The target was a repressor from Enterobacterales.

Target sequence: MNMSEKIRAIRKAEGLTQVKFCEISGLALSTLKNYEGGHAEPGLQAILQLTKSQRFEKYTLWLMTDKTAPESGQIAPGCAHSGQGSKDSGLSERNVG

Starting antibody Fv, with heavy (HC) and light (LC) chains each numbered sequentially: VH: QVQLQESGPGLVKPSETLSLTCTVSGFSAGFVSMHWVRQAPGKGLEWLGVIKLFGTLTYNTPFTSRLTISVDTSKNQFSLKLSSVTAADTAVYYCARNPSGLEGHWGQGTLVTVSS VL: EIVLTQSPDFQSVTPKEKVTITCRASQSVVDDLHWYQQKPDQSPKLLIKHDDEKVSGIPSRFSGSGSGTDFTLTINSLEAEDAATYYCQQDFEGEDTFGQGTKLEIK

This is the structural model for those sequences.
Amino acid sequence: MNMSEKIRAIRKAEGLTQVKFCEISGLALSTLKNYEGGHAEPGLQAILQLTKSQRFEKYTLWLMTDKTAPESGQIAPGCAHSGQGSKDSGLSERNVG
Amino acid sequence: QVQLQESGPGLVKPSETLSLTCTVSGFSAGFVSMHWVRQAPGKGLEWLGVIKLFGTLTYNTPFTSRLTISVDTSKNQFSLKLSSVTAADTAVYYCARNPSGLEGHWGQGTLVTVSS
Amino acid sequence: EIVLTQSPDFQSVTPKEKVTITCRASQSVVDDLHWYQQKPDQSPKLLIKHDDEKVSGIPSRFSGSGSGTDFTLTINSLEAEDAATYYCQQDFEGEDTFGQGTKLEIK
């Protein structure tokens, strides 16, 4: 999964529209649309901006390494359906929306 | 199991520094935001501050000159120091973990009384 | 600073009634608004996060709704054990804040 796909997965798992995701993360809407449309990849500054948010800090390890540490509060986003990706500790149907 | 336990003196003299430690287990301090919150007897919850992932600090504005929050990852400890205390600082002090990812675990709280 | 104003401050209610508690933010917090229950001599307990996401193990009679600046906690068919003080909290950006609290008592 590339970085743009990971950002979209986080947004979907949090149940956020592109507009709401940008309001929380501070990313510009045009920037997010370019990421999700495949026209640009997120750089380090975009990832730092995202992970400094209390809403999204829990995805930091996964964004950087594809690994999780649920016992340390670091998780992957749950899928939009009850699939394998939502079995990590700290994820529930409620977190996915 | 995730556990948070506040510790420190129950009594502090006016003008001195209140020092509290939150010992955490079942997770690593420094990988999630850790908060201090207090509650004066019979009053509401008052947020004091947070130390975020990578050590970024935000304090409640009235406390910025008196409050220090820190983490010691080698001891799995999260700490608060509040200087120049008065009777208005008498409260139950809680440490808490970020609610967004892991249910927002709180310690049991510790009462600190400021009295001469 | 984002101020959260709860209403009412106090409410005495009969079991089985529907209870509504409101929280108004001085500026938009999108959906970064959370609800806590605190019983006497206990730590606060998270009930609802991000406006309407019920935490695991929370009874179905609790629900949250709203967005932006206006949020509501609803308890459908109040139980005696729901006597507590309820707080809203925001963590959108900058400093976190709590509402002043709503105390529910059982008649």

All structures and outcomes described here were computed rather than measured, and real binding may differ.

## Design 1: HC S100N and LC S56D

Together, HC S100N and LC S56D were predicted to weaken binding, so the starting design remained the current lead. In CDR-H3, HC S100 had made a backbone hydrogen bond to target K58. Asparagine instead bonded to the backbone of target Q54 and R55 and leaned on R55, and the binder shifted. LC position 56, in CDR-L2, made no lasting contact either way, making the HC edit the likelier, though unproven, cause.

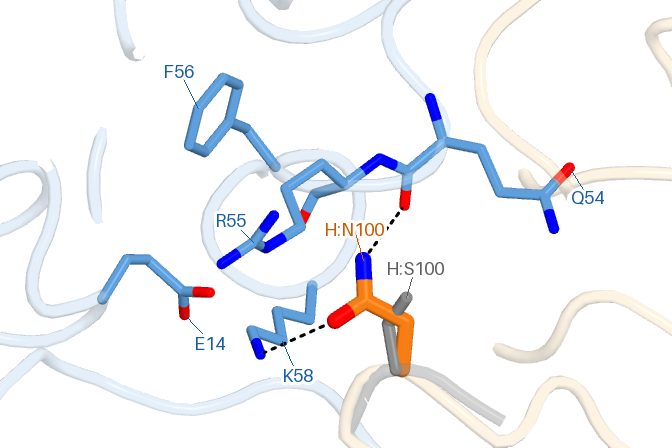
HC S100N, with the old side chain in gray, the new one in orange and target residues including Q54, R55 and K58 in blue. The close-ups each come from a single predicted structure, whose polar contacts are dashed; the text goes by what most predictions agree on, which may be fewer bonds.

## Design 2: HC F31V

The HC F31V variant was predicted to associate far less readily than the current lead. In CDR-H1, HC F31 had rested against target S72 and Q74 and made a backbone hydrogen bond to Q74. The variant could not be placed reliably on the target. Valine is short and branches close to the backbone, so it may have been unable to reach this surface.

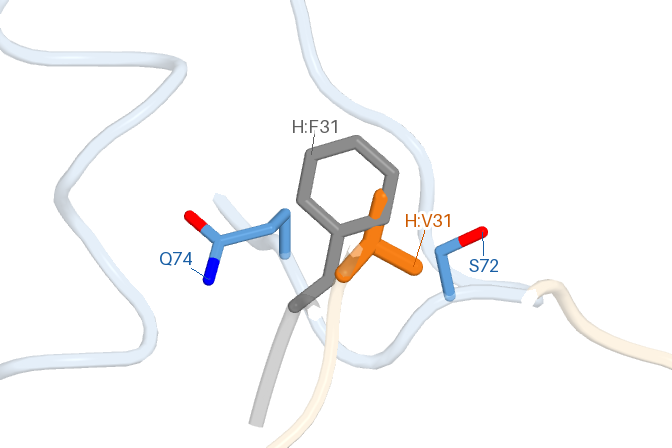
HC F31V, laid onto the earlier design's pose, with target S72 and Q74.

## Design 3: LC E53T and LC D91K

The complex bearing LC E53T and LC D91K was modelled as looser than that of the current lead. Both positions, in CDR-L2 and CDR-L3 respectively, only grazed the target before and after. However, the binder moved, and LC D32 lost its salt bridge to target R55. Removing two acids and adding a lysine plausibly made the LC a poorer partner for that arginine, although neither edit was tested alone.

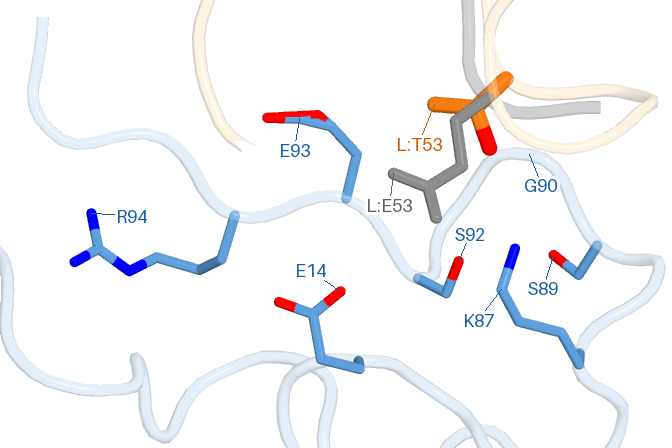
LC E53T with target residues including E14, K87, S89 and R94.

## Design 4: HC F31A and HC G101Y

Combining HC F31A with HC G101Y greatly weakened predicted binding. No dependable arrangement of the complex emerged. Alanine removed the ring that had covered target S72 and Q74, while tyrosine added bulk to CDR-H3 where glycine had just brushed target K58. Lost packing, crowding or reduced loop flexibility could each have contributed.

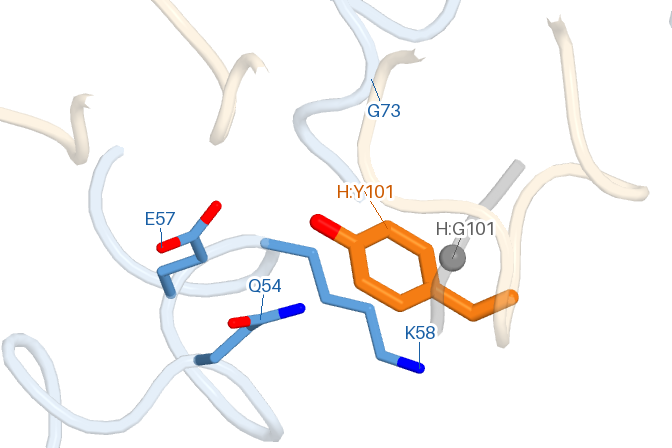
HC G101Y with target Q54, E57, K58 and G73.

## Design 5: HC F27Y and LC D32E

The variant carrying HC F27Y and LC D32E was predicted to associate more readily, and it became the current lead. In CDR-H1, HC F27 had touched target S72, whereas tyrosine reached both E71 and S72. In CDR-L1, glutamate kept the salt bridge to target R55 and, being one methylene longer than aspartate, could also lie against target I24 and R55.

The binder settled into a new position. HC R97 gained a hydrogen bond to the backbone of target S72, and LC D31 a salt bridge to target K20, while HC F31 and HC S33 lost backbone hydrogen bonds to target Q74 and E57. Both edited residues broadened their contacts, and neither could be given sole credit.

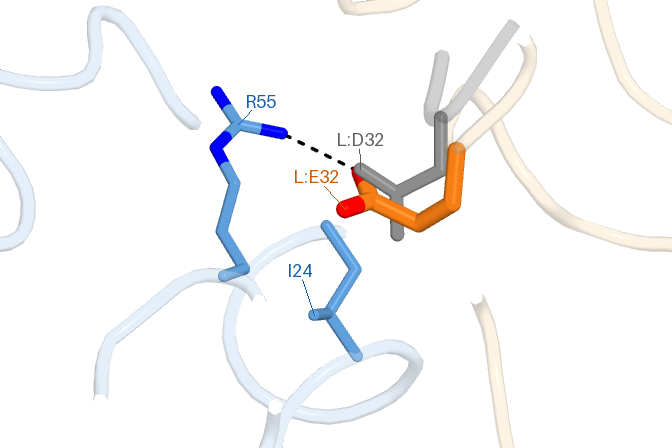
LC D32E with target I24 and R55.

## Design 6: HC Y27H

With HC Y27H, the complex was expected to be looser than with the current lead. Histidine still met target E71 and S72, but its surroundings reverted toward the starting arrangement. The backbone hydrogen bonds of HC F31 and HC S33 returned, while the links from HC R97 to target S72 and from LC D31 to target K20 disappeared. The larger tyrosine ring may have supported the newer network better.

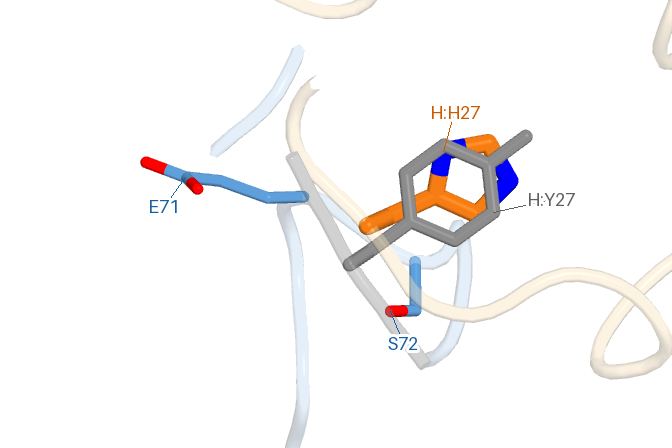
HC Y27H with target E71 and S72.

## Design 7: LC V30T

LC V30T was predicted to weaken binding sharply. This CDR-L1 position sat against target E23 and I24 with either residue, although neighbouring LC D31 lost its salt bridge to target K20. Threonine has nearly the shape of valine but replaces a methyl group with a hydroxyl. The result therefore suggested a cost for placing a polar group against the nonpolar side chain of target I24.

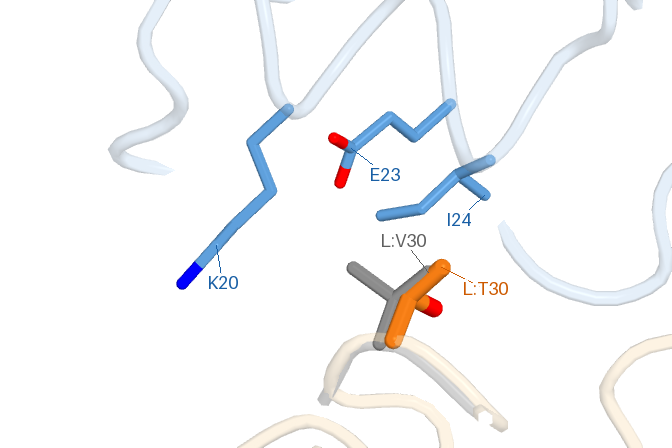
LC V30T with target K20, E23 and I24.

## Design 8: HC L53K

The HC L53K variant was computed to associate much less readily than the current lead. In CDR-H2, leucine had rested on target T60. Lysine instead lay along target E57 and hydrogen-bonded to the backbone of target T51. The binder shifted, HC F54 left target T60, and HC V32 and HC R97 lost their contacts with target S72. The new polar contacts apparently could not repay the lost packing.

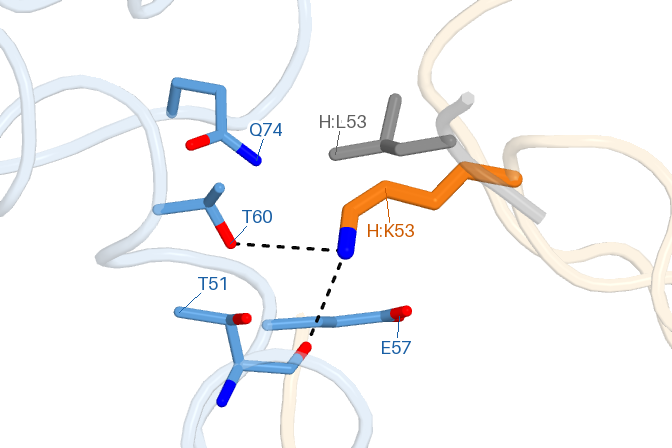
HC L53K with target T51, E57, T60 and Q74.

## Design 9: HC Y27L and LC H50W

The complex bearing HC Y27L and LC H50W was predicted to be far looser than that of the current lead. Leucine retained contact with target E71 but not S72. In CDR-L2, tryptophan lay against target R55 as histidine had, and the binder moved. Either the missing HC ring or the bulkier LC ring could have been responsible.

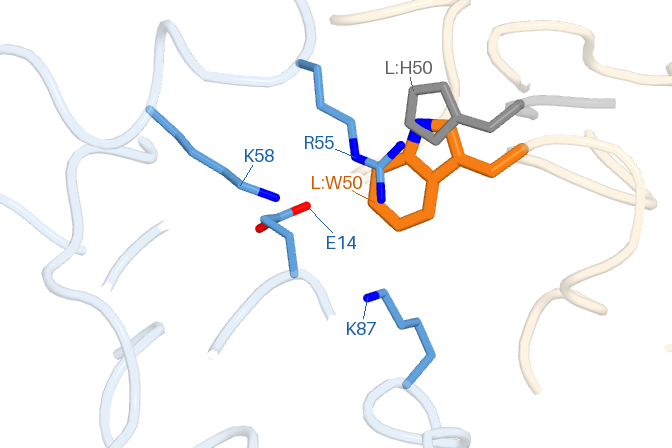
LC H50W with target E14, R55, K58 and K87.

## Design 10: HC N98L

HC N98L weakened predicted binding. In the current lead, this CDR-H3 asparagine only skimmed target Q54 and E57, and leucine made no persistent contact, so the contacts explained little. Asparagine had hydrogen-bonded to both residues in the starting design, however, suggesting a polar site poorly suited to leucine.

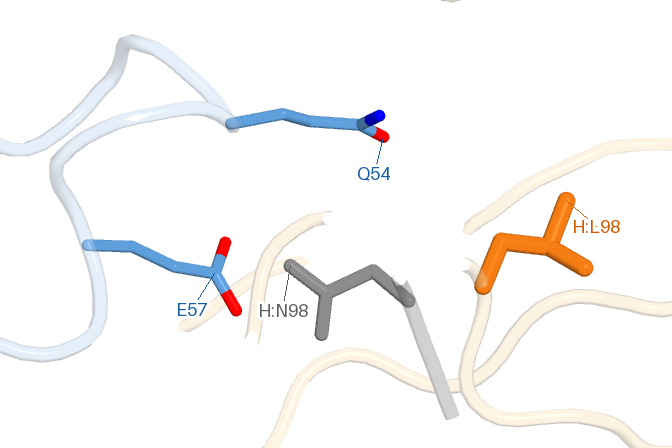
HC N98L with target Q54 and E57.

## Design 11: HC F31L

The HC F31L variant was expected to associate more readily than the current lead, and the edit was carried forward. Phenylalanine had by now been contacting target A69 and S72, whereas leucine touched only S72, so added contacts did not explain the gain. Leucine may have fitted more easily than the rigid ring while keeping a reach that valine lacked, although valine had been tested in an earlier lead.

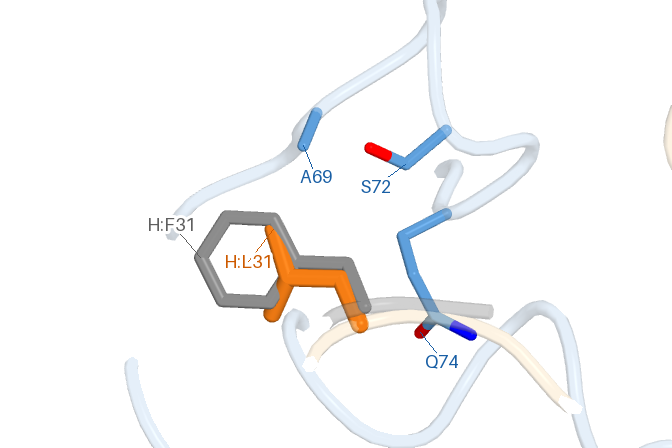
HC F31L with target A69, S72 and Q74.

## Design 12: LC D91T

With LC D91T, the modelled complex was tighter, and this design became the current lead. Both aspartate and threonine sat against target Q54. HC N98 gained a hydrogen bond to the backbone of that glutamine, while HC H35 lost its bond to it and HC S100 lost one to the backbone of target R55. A small neutral residue may have been easier to bury here than a charged one, a reading also consistent with the lysine in design 3.

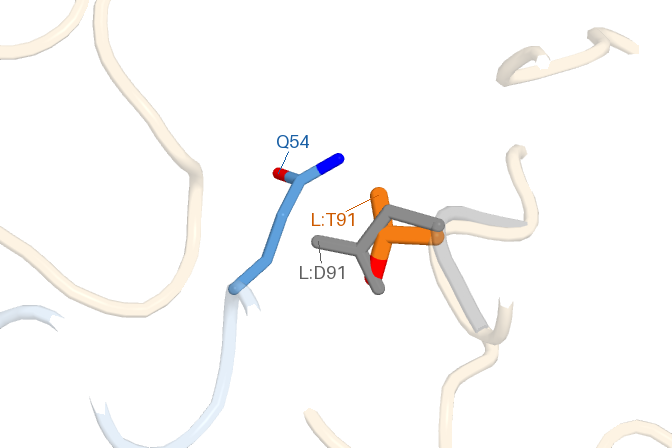
LC D91T with target Q54, the old binder laid onto the new pose.

## Design 13: HC V32A and LC D96L

HC V32A and LC D96L together were predicted to weaken binding. In CDR-H1, alanine scarcely reached target S72, where valine had packed, and HC L31 also lost contact with that serine. In CDR-L3, leucine touched target Q54 but could not replace the aspartate's hydrogen bond. Two parts of the interface were disturbed at once, so their costs could not be separated.

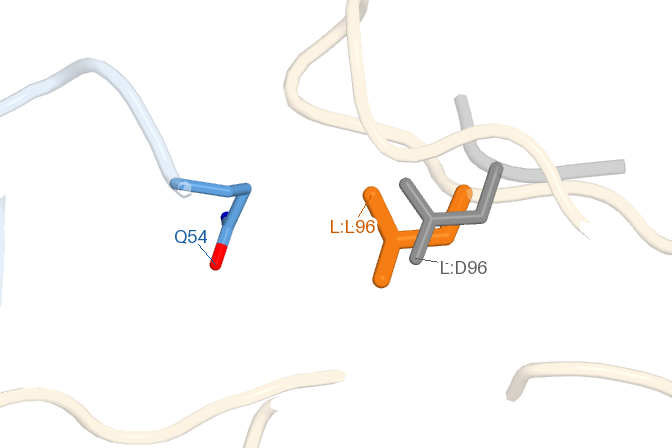
LC D96L with target Q54.

## Design 14: HC L102P

The HC L102P variant was predicted to associate about as readily as the current lead and was not kept. Proline preserved this CDR-H3 position's contact with target G73 and added one with target K58. The loop apparently tolerated the more constrained backbone, but the extra contact brought no evident benefit.

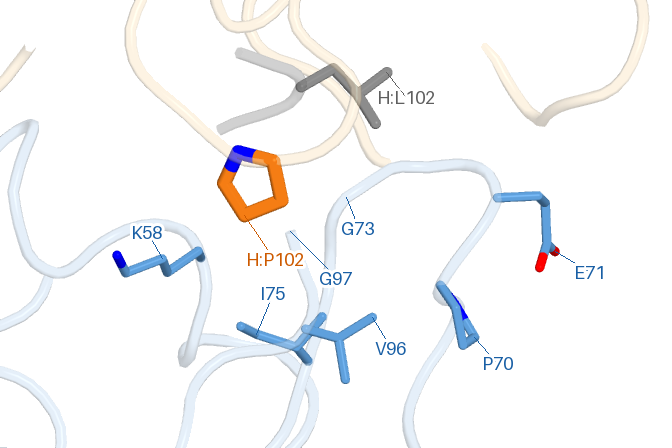
HC L102P with target residues including K58 and G73.

## Design 15: HC K52R

The complex bearing HC K52R was computed to be about as tight as that of the current lead, which was retained. The CDR-H2 lysine had hydrogen-bonded to the backbone of target K52, whereas arginine lay against target Q54. These two long, positive side chains seemed to offer different contacts of similar value.

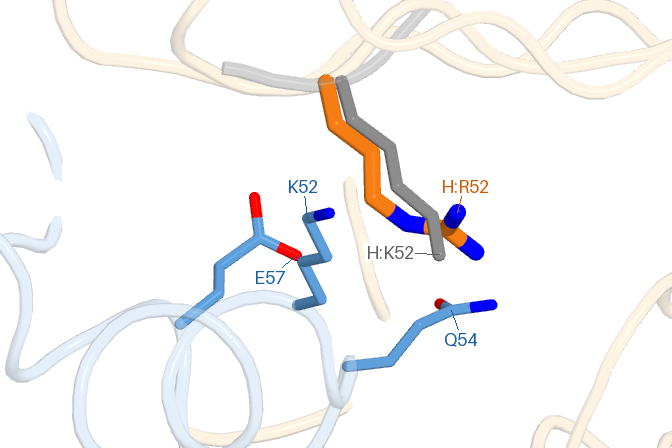
HC K52R with target K52, Q54 and E57.

## Design 16: HC Y27F and HC N98D

Pairing HC Y27F with HC N98D greatly weakened predicted binding. Without its hydroxyl, the ring only brushed target E71 and S72, and HC V32 and HC R97 lost their hold on S72. Aspartate hydrogen-bonded to target Q54, but the asparagine's packing and its bond to the Q54 backbone were gone. A negative charge near target E57 may have been unfavorable, although its effect was not isolated from that of the missing hydroxyl.

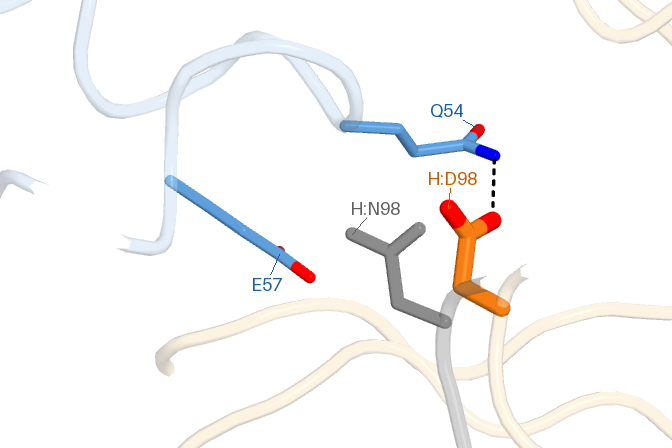
HC N98D with target Q54 and E57.

## Design 17: HC N98R

The HC N98R variant was predicted to associate far less readily than the current lead. Arginine touched target Q54 without bonding to its backbone, and the binder shifted. LC T91 gained a hydrogen bond to target Q54, but LC D96 lost its own, and HC S100 lost its backbone bond to target K58. Taken with the leucine and aspartate variants, this suggested that the site suited a compact, neutral, polar residue.

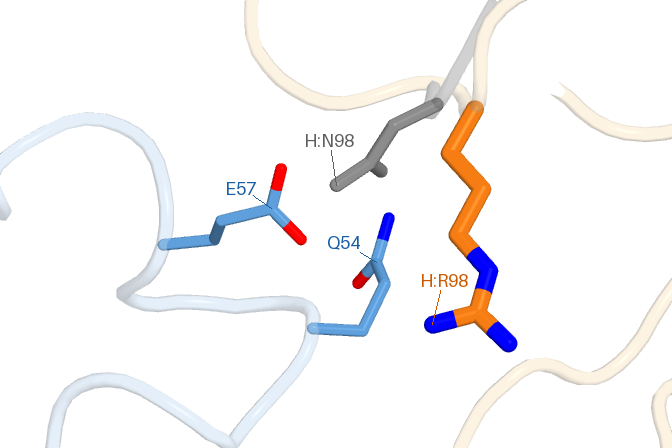
HC N98R with target Q54 and E57.

## What the predictions favored

The best overall was design 12, which carried HC F27Y, HC F31L, LC D32E and LC D91T. Its interface was modelled with confidence, and its predicted binding was far better than that of the starting design.

Final sequence: VH: QVQLQESGPGLVKPSETLSLTCTVSGYSAGLVSMHWVRQAPGKGLEWLGVIKLFGTLTYNTPFTSRLTISVDTSKNQFSLKLSSVTAADTAVYYCARNPSGLEGHWGQGTLVTVSS VL: EIVLTQSPDFQSVTPKEKVTITCRASQSVVDELHWYQQKPDQSPKLLIKHDDEKVSGIPSRFSGSGSGTDFTLTINSLEAEDAATYYCQQTFEGEDTFGQGTKLEIK

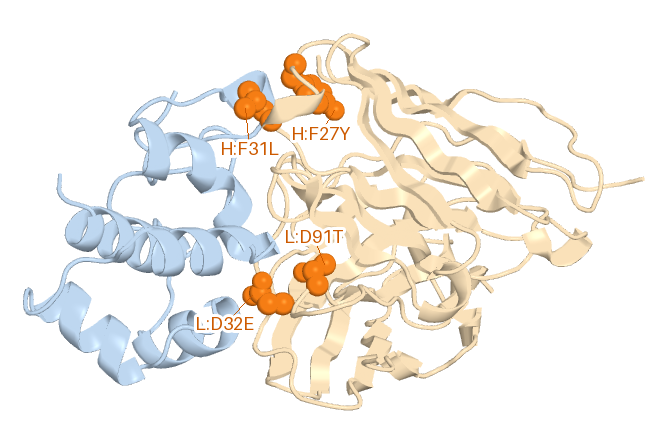
The whole final complex, with the target in pale blue, the binder in pale orange and the side chains that differ from the start as orange spheres.

Around target Q54 and E57, the predictions favored compact polar side chains: asparagine at HC 98 and threonine at LC 91, supported by hydrogen bonds from LC D96 and HC S33. Target R55 was met by the acids LC D31, E32 and E53, with LC H50 alongside.

Around this polar centre, the predictions favored well-fitted packing. That meant valine at LC 30 against target E23 and I24, leucine at HC 53 beside HC F54 against target T60, and tyrosine at HC 27 with leucine at HC 31 and valine at HC 32 around target S72. HC 52 and HC 102 were more permissive, accepting arginine and proline respectively.

The clearest things to avoid were a hydroxyl at LC 30, lysine at HC 53, histidine at HC 27, a side chain as short as valine at HC 31, and a hydrophobic or long, charged residue at HC 98. Paired edits argued more tentatively against making the LC more positive near target Q54 and R55, or adding large rings at LC 50 and HC 101.